# Editing a helical minibinder against a DUF4296 domain-containing protein

A tyrosine stands out from one helix of the target, offering an aromatic ring to pack against and a hydroxyl for hydrogen bonding. The target is a DUF4296 domain-containing protein from Flavobacteriaceae, and the binder is a 66-residue minibinder. All structures and binding outcomes here are computed predictions, not experimental measurements.

Target sequence: MRNFLYAICVLLLVSCYSQHKPKKPKNLLSKEQMVDIIIGVSLYNSAKGVNKKVLERNGVKLQEHIYKKHKIDSAQFADSNYYYTYHPEVYEEIYNIVRDSLKKLKEKHTAIDKEESKLKRKKDSIKRAKLKSMP

Starting binder: SKEDEKEVAKKVAKLLAQARKAKRTGSGKDSDKAMDMLLDTLEDTEKKLGPKAALKVLMQVIEILL

Backbone model:
Amino acid sequence: MRNFLYAICVLLLVSCYSQHKPKKPKNLLSKEQMVDIIIGVSLYNSAKGVNKKVLERNGVKLQEHIYKKHKIDSAQFADSNYYYTYHPEVYEEIYNIVRDSLKKLKEKHTAIDKEESKLKRKKDSIKRAKLKSMP
Amino acid sequence: SKEDEKEVAKKVAKLLAQARKAKRTGSGKDSDKAMDMLLDTLEDTEKKLGPKAALKVLMQVIEILL
């Protein structure tokens, strides 16, 4: 009897303890979709991009995915983001994946720039040396 | 610290302005600048204010560019 009354009281208290969390959006983007959109938008906006062969293999798939997602308005992404701020374990997982991917993109970009600059300096140095050795 | 917050806020404001410009123009030059500023700003924000603040900055930029 007493335990039955406690169970009823707990059920009633749970009903009154509704949180102010936002409702799940109608078209909530999954964790995986959020990651794909963030990485895809970041890659698309990178002027120097990735290696041409990597871009050709993944760029077509990435462009198809981005174009499909770009039909999703910014409100849907914003609503999904806002919802996930109330789900901190998922939110931080999204960030960790994206941060690691953006760091790898930056490293590749920096390495390409270094090689291009090195080649340019080498070509310029050879050109100057040839000019100086001319009679 | 409050000085760190002000410094980050200034960088974030510049970043968001550049992201809006990149969206408006569609220029690869503007987008490249926005991405360079984003990566620098995220590193600085995470170091000074922590990863949650950095994630909020990232999401704001993505919402503009999307």
């Amino acid at each position: 009897m007493r335990n039955f009354l406690y169970a009823i009281c707990v059920l009633l208290l749970v009903s009154c303890y509704s949180q102010h969390k936002p409702k799940k959006p109608k078209n909530l983007l999954s964790k995986e979709q959020m990651v794909d959109i963030i990485i895809g938008v970041s890659l698309y906006n990178s002027a120097k991009g990735v290696n041409k062969k990597v871009l050709e293999r993944n760029g077509v798939k990435l462009q198809e995915h981005i174009y499909k997602k770009h039909k999703i308005d910014s409100a849907q992404f914003a609503d999904s983001n806002y919802y996930y701020t109330y789900h901190p374990e998922v939110y931080e997982e999204i960030y960790n994946i994206v941060r690691d991917s953006l760091k790898k993109l930056k490293e590749k970009h920096t390495a390409i720039d270094k090689e291009e600059s090195k080649l340019k300096r080498k070509k310029d140095s050879i050109k100057r040396a040839k000019l100086k050795s001319m009679p | 610290s409050k000085e760190d917050e002000k410094e980050v806020a200034k960088k974030v404001a510049k970043l968001l302005a550049q992201a809006r410009k990149a969206k408006r123009t569609g220029s690869g030059k503007d987008s490249d600048k926005a991405m360079d500023m984003l990566l620098d700003t995220l590193e600085d924000t995470e170091k000074k204010l922590g990863p949650k603040a950095a994630l909020k900055v990232l999401m704001q930029v993505i919402e503009i560019l999307l």

The tyrosine is target Y95. In the starting model, E46 reaches it from binder helix 2, and P51, A54 and L55 from binder helix 3. Each variant is compared with the baseline, the best design so far, which is initially the starting binder.

## E46G

Predicted affinity following E46G turns out far lower, and the baseline stands. Binder E46 packs against target Y95, hydrogen-bonds to it and forms a salt bridge with target R99. Glycine has no side chain for these roles, and the variant cannot be placed reliably on the target. The lost interactions are a likely cause, though glycine may also loosen helix 2.

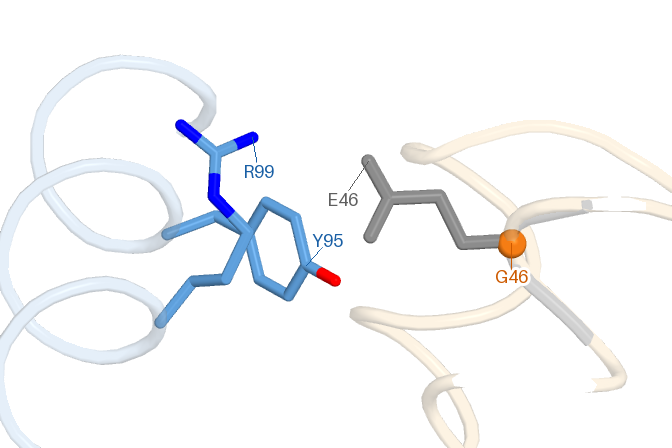
E46G laid onto the baseline pose beside target Y95 and R99, with the old side chain gray, the new residue orange and target residues blue. Only one of the repeated predictions is pictured each time, with dashes for its possible hydrogen bonds; a bond that most other predictions lack is treated as absent in the text.

## L39G

With L39G, the binder is expected to bind much less avidly. Binder L39, in helix 2, rests against target L102 and K106, whose long aliphatic stem can serve as a nonpolar surface. With glycine, the binding mode becomes uncertain. Lost packing and a more flexible helix are both plausible reasons.

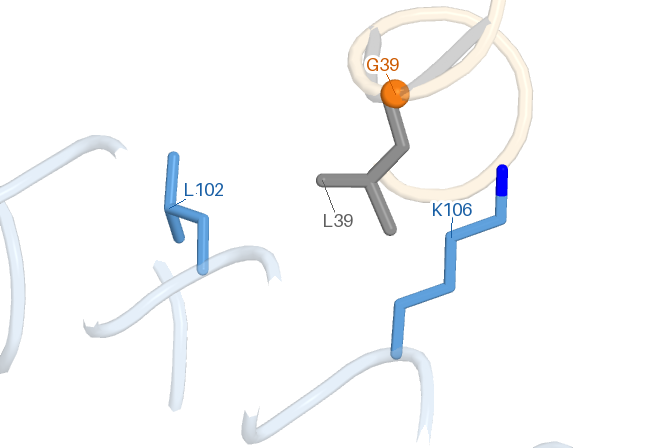
L39G laid onto the baseline pose, with target L102 and K106.

## M35W

What is modeled here is M35W, and it appears to impair binding. Binder M35 extends from helix 2 to lie against target S42 and N45. Methionine can bend to follow a surface, whereas the large, rigid tryptophan ring may not fit. The variant has no dependable placement to confirm this.

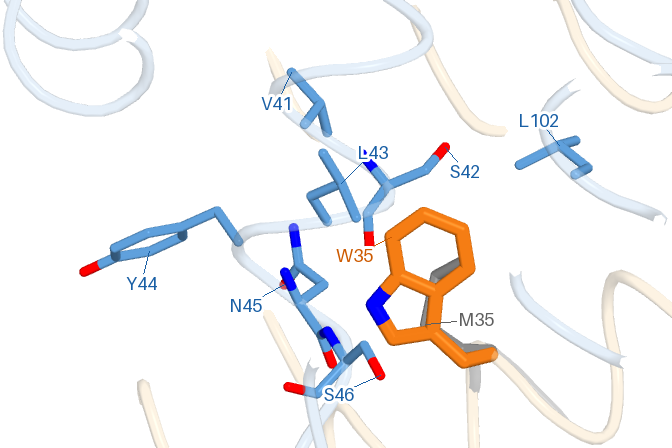
M35W laid onto the baseline pose, with target V41 through S46 and L102.

## S31D

Computed affinity following S31D is lower. Binder S31, early in helix 2, sits against target N45 and hydrogen-bonds to it. Aspartate replaces a small hydroxyl with a charged group that ordinarily cannot donate a hydrogen bond. That may suit N45 poorly, although the new complex is too uncertain to interpret.

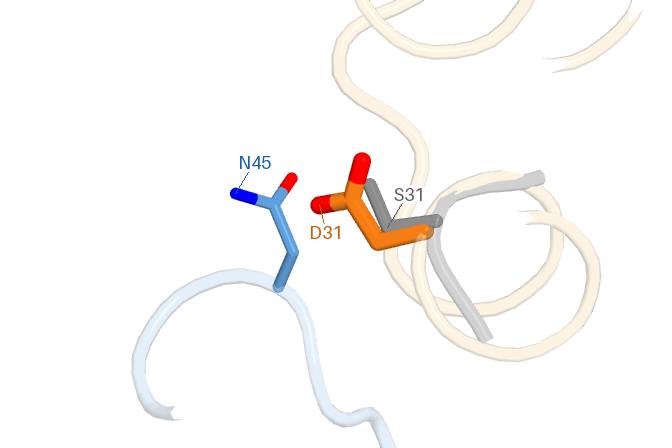
S31D laid onto the baseline pose, with target N45.

## L65Y

With L65Y, the binder is predicted to hold the target far less tightly. Binder L65, at the end of helix 3, also packs against target N45. The tyrosine variant finds no convincing position on the target, perhaps because a long ring with a polar tip cannot settle where leucine does.

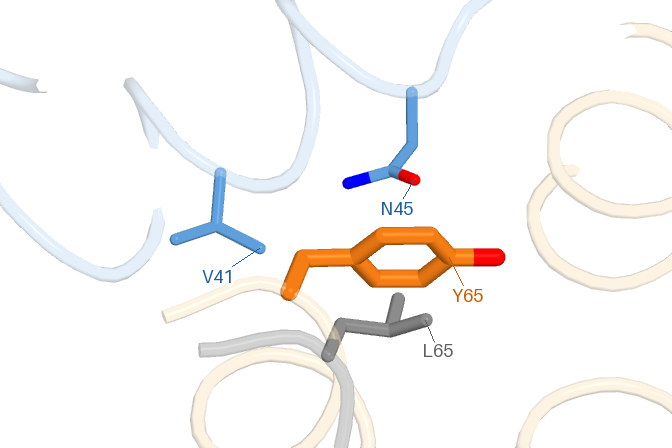
L65Y laid onto the baseline pose, with target V41 and N45.

## G28P

When G28P is modeled, it appears to weaken binding. Binder G28, near the start of helix 2, only grazes target A47. Proline makes contact with target G49, but binder S31 and D32 lose their packing against target N45 and A47, respectively. Its constrained backbone may reposition this end of the helix, costing more than the new contact returns.

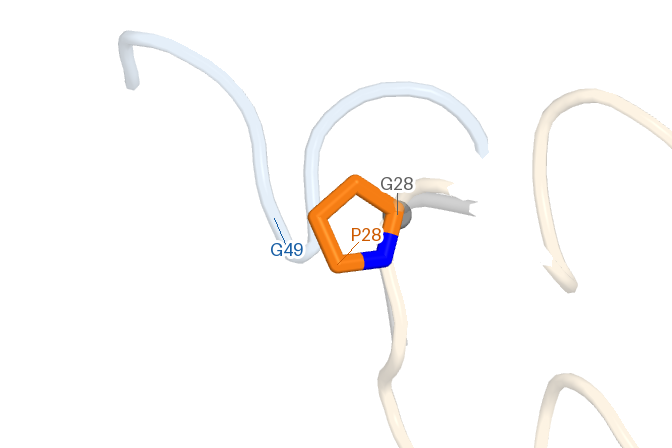
G28P with the earlier binder laid onto the new pose, beside target G49.

## K56L

Predicted affinity after K56L comes out lower. Binder K56, in helix 3, just brushes target Y91. Leucine packs against that ring, but the whole binder shifts. Binder D36 gains a salt bridge with target K106 and binder L39 meets target K103, while binder D32 approaches the like-charged target D113.

Binder S31, D32 and P51 also lose their packing against target N45, A47 and Y95, respectively. These losses and the charge repulsion plausibly outweigh the gains.

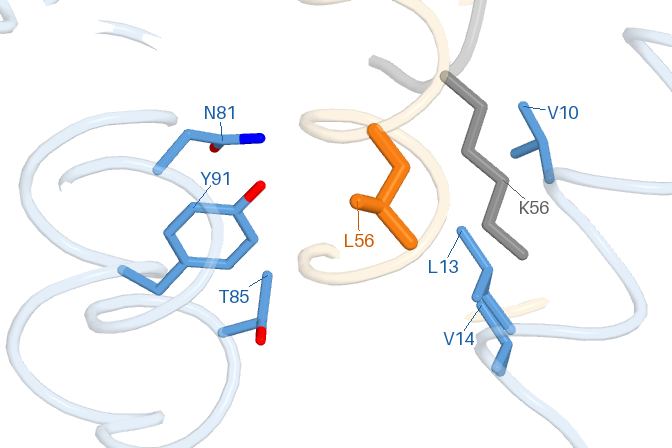
K56L with target residues including N81, T85 and Y91.

## I62M

With I62M, the modeled binder may well bind less avidly. Binder I62, in helix 3, sits in a hydrophobic patch formed by target I38, V41 and F77. Methionine is also nonpolar, yet it leaves the binder's placement in doubt. The patch may prefer the compact, branched shape of isoleucine to a longer, flexible chain.

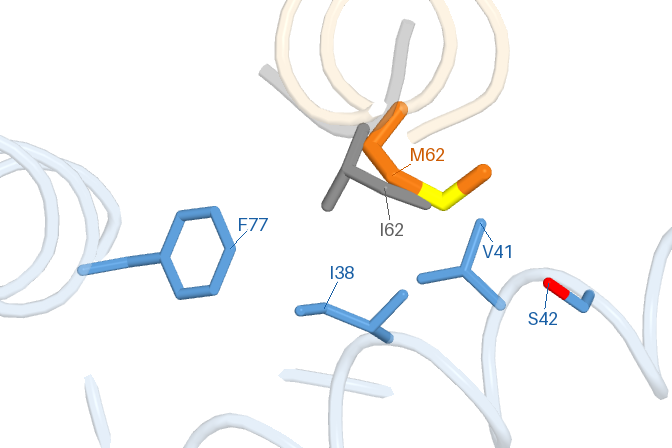
I62M with target I38, V41, S42 and F77.

## K56F

The edit modeled here is K56F, and it appears to impair binding. Like the lysine it replaces, phenylalanine only skims target Y91, and binder D32 loses contact with target A47. Neither hydrophobic replacement helps at binder position 56, possibly because it is partly exposed to water, where lysine is comfortable.

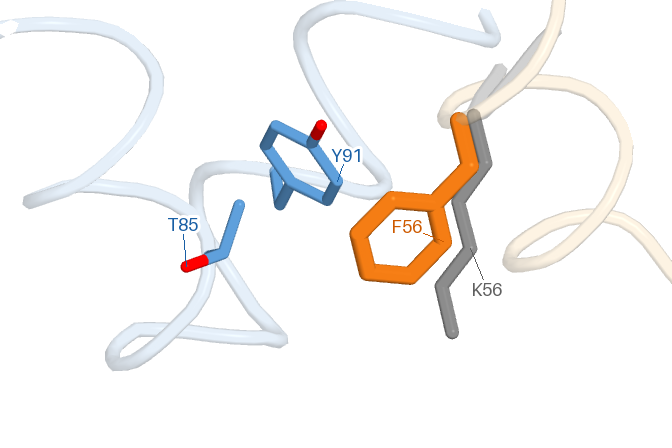
K56F with target T85 and Y91.

## M35H

Computed affinity following M35H turns out lower. Binder M35 packs against target S42 and N45, whereas the histidine variant yields no trustworthy arrangement. A polar side chain does not automatically suit polar neighbors. Together with tryptophan, histidine suggests that this spot prefers a flexible chain to a ring.

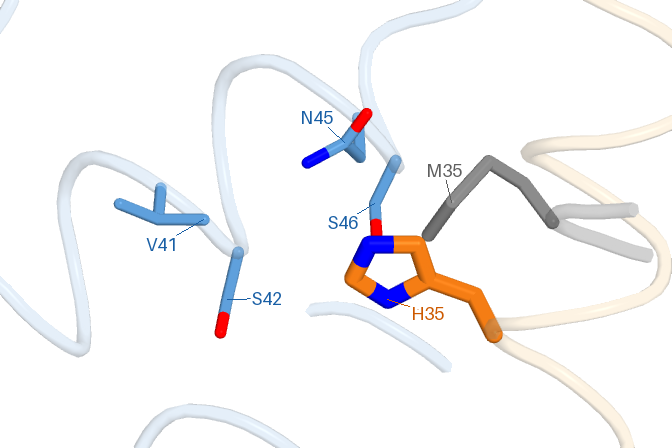
M35H with target V41, S42, N45 and S46.

## L55A

With L55A, the binder is predicted to bind far more avidly, and this variant becomes the baseline. Binder position 55, in helix 3, packs against target Y91 and Y95 both before and after the edit, so its partners alone do not explain the gain. One inference is that leucine crowds the tyrosines, while the methyl group of alanine lets the helix seat more comfortably.

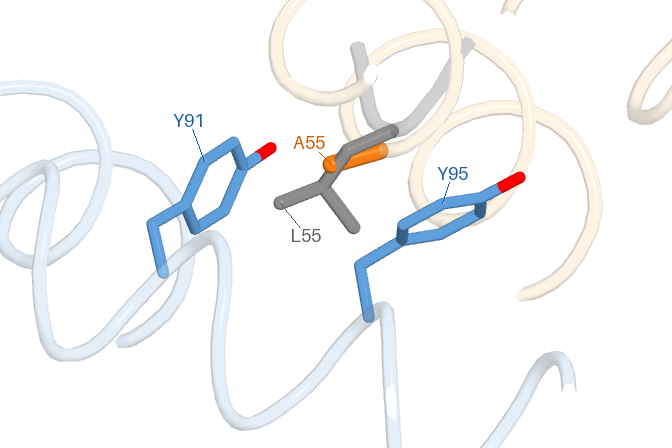
L55A with target Y91 and Y95.

## L66A

Modeled on the L55A baseline, L66A appears to impair binding severely. In that baseline, the binder's terminal L66 packs against target V41, Y67 and F77 and makes a backbone hydrogen bond to target Q63. Alanine keeps only the F77 contact.

The loss spreads along helix 3, where binder L58, I62 and E63 stop packing against target I38, V41 and F77, respectively. The leucine probably anchors this end of the helix, and it stays.

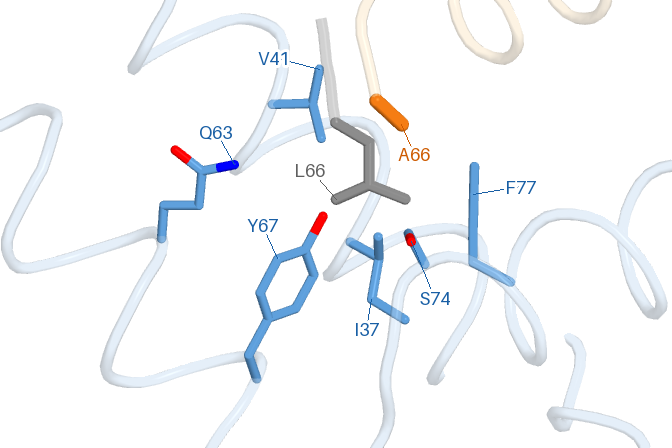
L66A with target I37, V41, Q63, Y67, S74 and F77.

## K52Y

Predicted affinity following K52Y is higher, and the edit joins L55A in the baseline. Binder K52, early in helix 3, makes only glancing contact with target T85, Y91 and E92. Tyrosine packs against these residues and target P88, and hydrogen-bonds to the T85 backbone. The benefit could come from adding the tyrosine or from removing the lysine, and this comparison cannot separate the two.

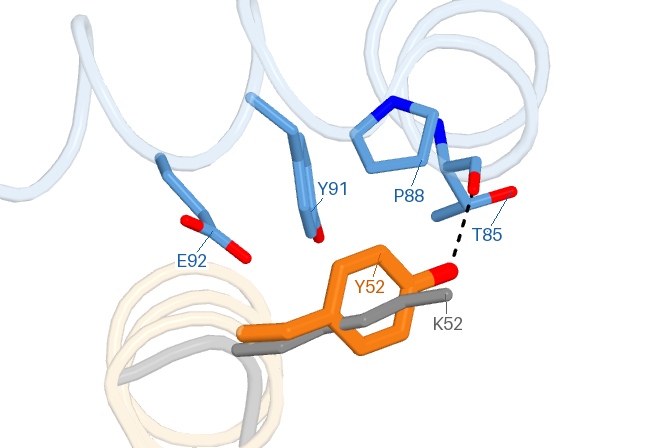
K52Y with target T85, P88, Y91 and E92.

## L39I

With L39I, the binder is expected to bind about as before, so the baseline keeps leucine. Binder L39 packs against target K106 in this baseline, and isoleucine does the same. Set beside the large loss with glycine, this suggests that position 39 needs nonpolar bulk but tolerates different branching.

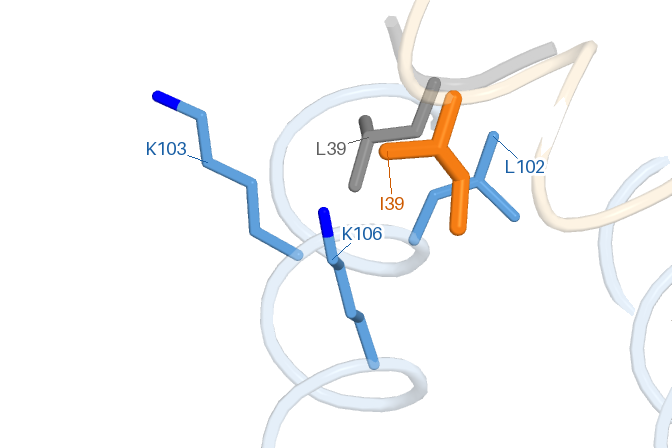
L39I with target L102, K103 and K106.

## S31N

What is modeled in this case is S31N, and it appears to weaken binding. Binder S31 packs against and hydrogen-bonds to target N45, whereas asparagine holds no consistent contact with the target. A new contact between binder L66 and target I66 does not compensate. Since neutral asparagine and charged aspartate both fare worse than serine, size or hydrogen-bond geometry is a likelier explanation than charge alone.

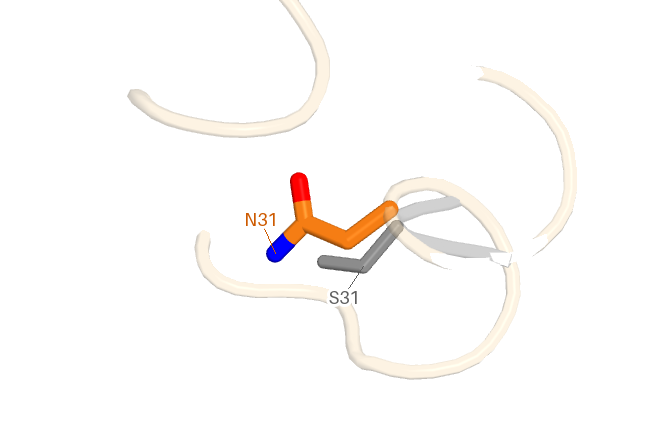
S31N with the earlier binder laid onto the new pose and no target residue near enough to draw.

## Y52N

Computed affinity following Y52N is essentially unchanged, and the baseline keeps tyrosine. Asparagine at binder position 52 still packs against target E92, but gives up target T85, P88 and Y91, along with the backbone hydrogen bond. Those interactions therefore seem dispensable. The earlier gain may owe more to removing lysine, for reasons the contacts do not reveal.

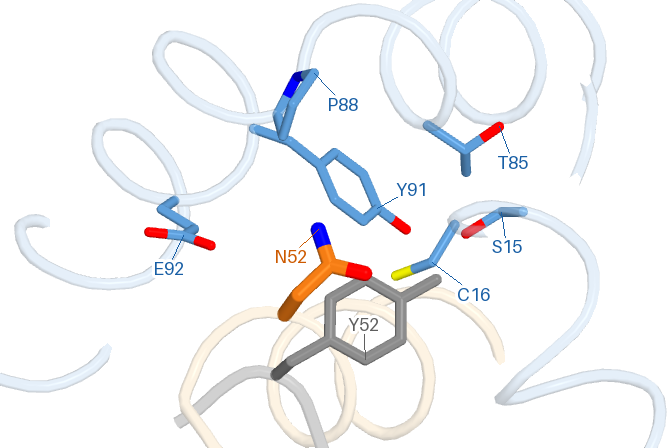
Y52N with target residues including T85, P88, Y91 and E92.

## The final design: L55A/K52Y

The best design of the series carries L55A/K52Y. It is predicted to bind far better than the starting binder, and its interface is modeled with confidence.

Final binder: SKEDEKEVAKKVAKLLAQARKAKRTGSGKDSDKAMDMLLDTLEDTEKKLGPYAAAKVLMQVIEILL

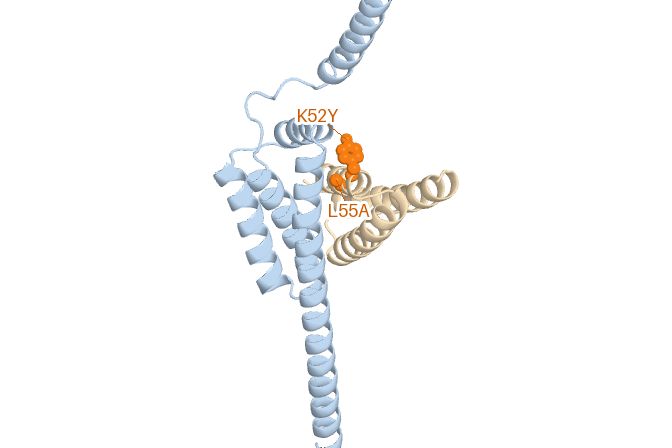
The whole final complex, with the target pale blue, the binder pale orange and the side chains changed by L55A/K52Y as orange spheres.

## What this target wants from a binder

Around target Y95, the predictions favor close packing backed by a charged partner. Binder L42, P51, A54, A55 and L58 gather around the ring, while binder E46 hydrogen-bonds to it and pairs with target R99. Alanine is strongly preferred to leucine at position 55. Nearby, position 52 does about equally well with tyrosine or asparagine, and position 56 does better with lysine than with leucine or phenylalanine.

Along the hydrophobic surface of target I38, V41, Y67 and F77, the predictions favor a branched isoleucine at binder position 62 and a full-sized leucine at 66. Binder M59 and E63 also contact this region, though no variant tests them. Facing target K106, binder position 39 accepts leucine or isoleucine.

Around target N45, the favored binder residues are a small serine at 31, a flexible methionine at 35 and leucine at 65. The predictions argue against rings at 35 or 65, aspartate or asparagine at 31, proline at 28, and trimming the side chains at 39, 46 or 66.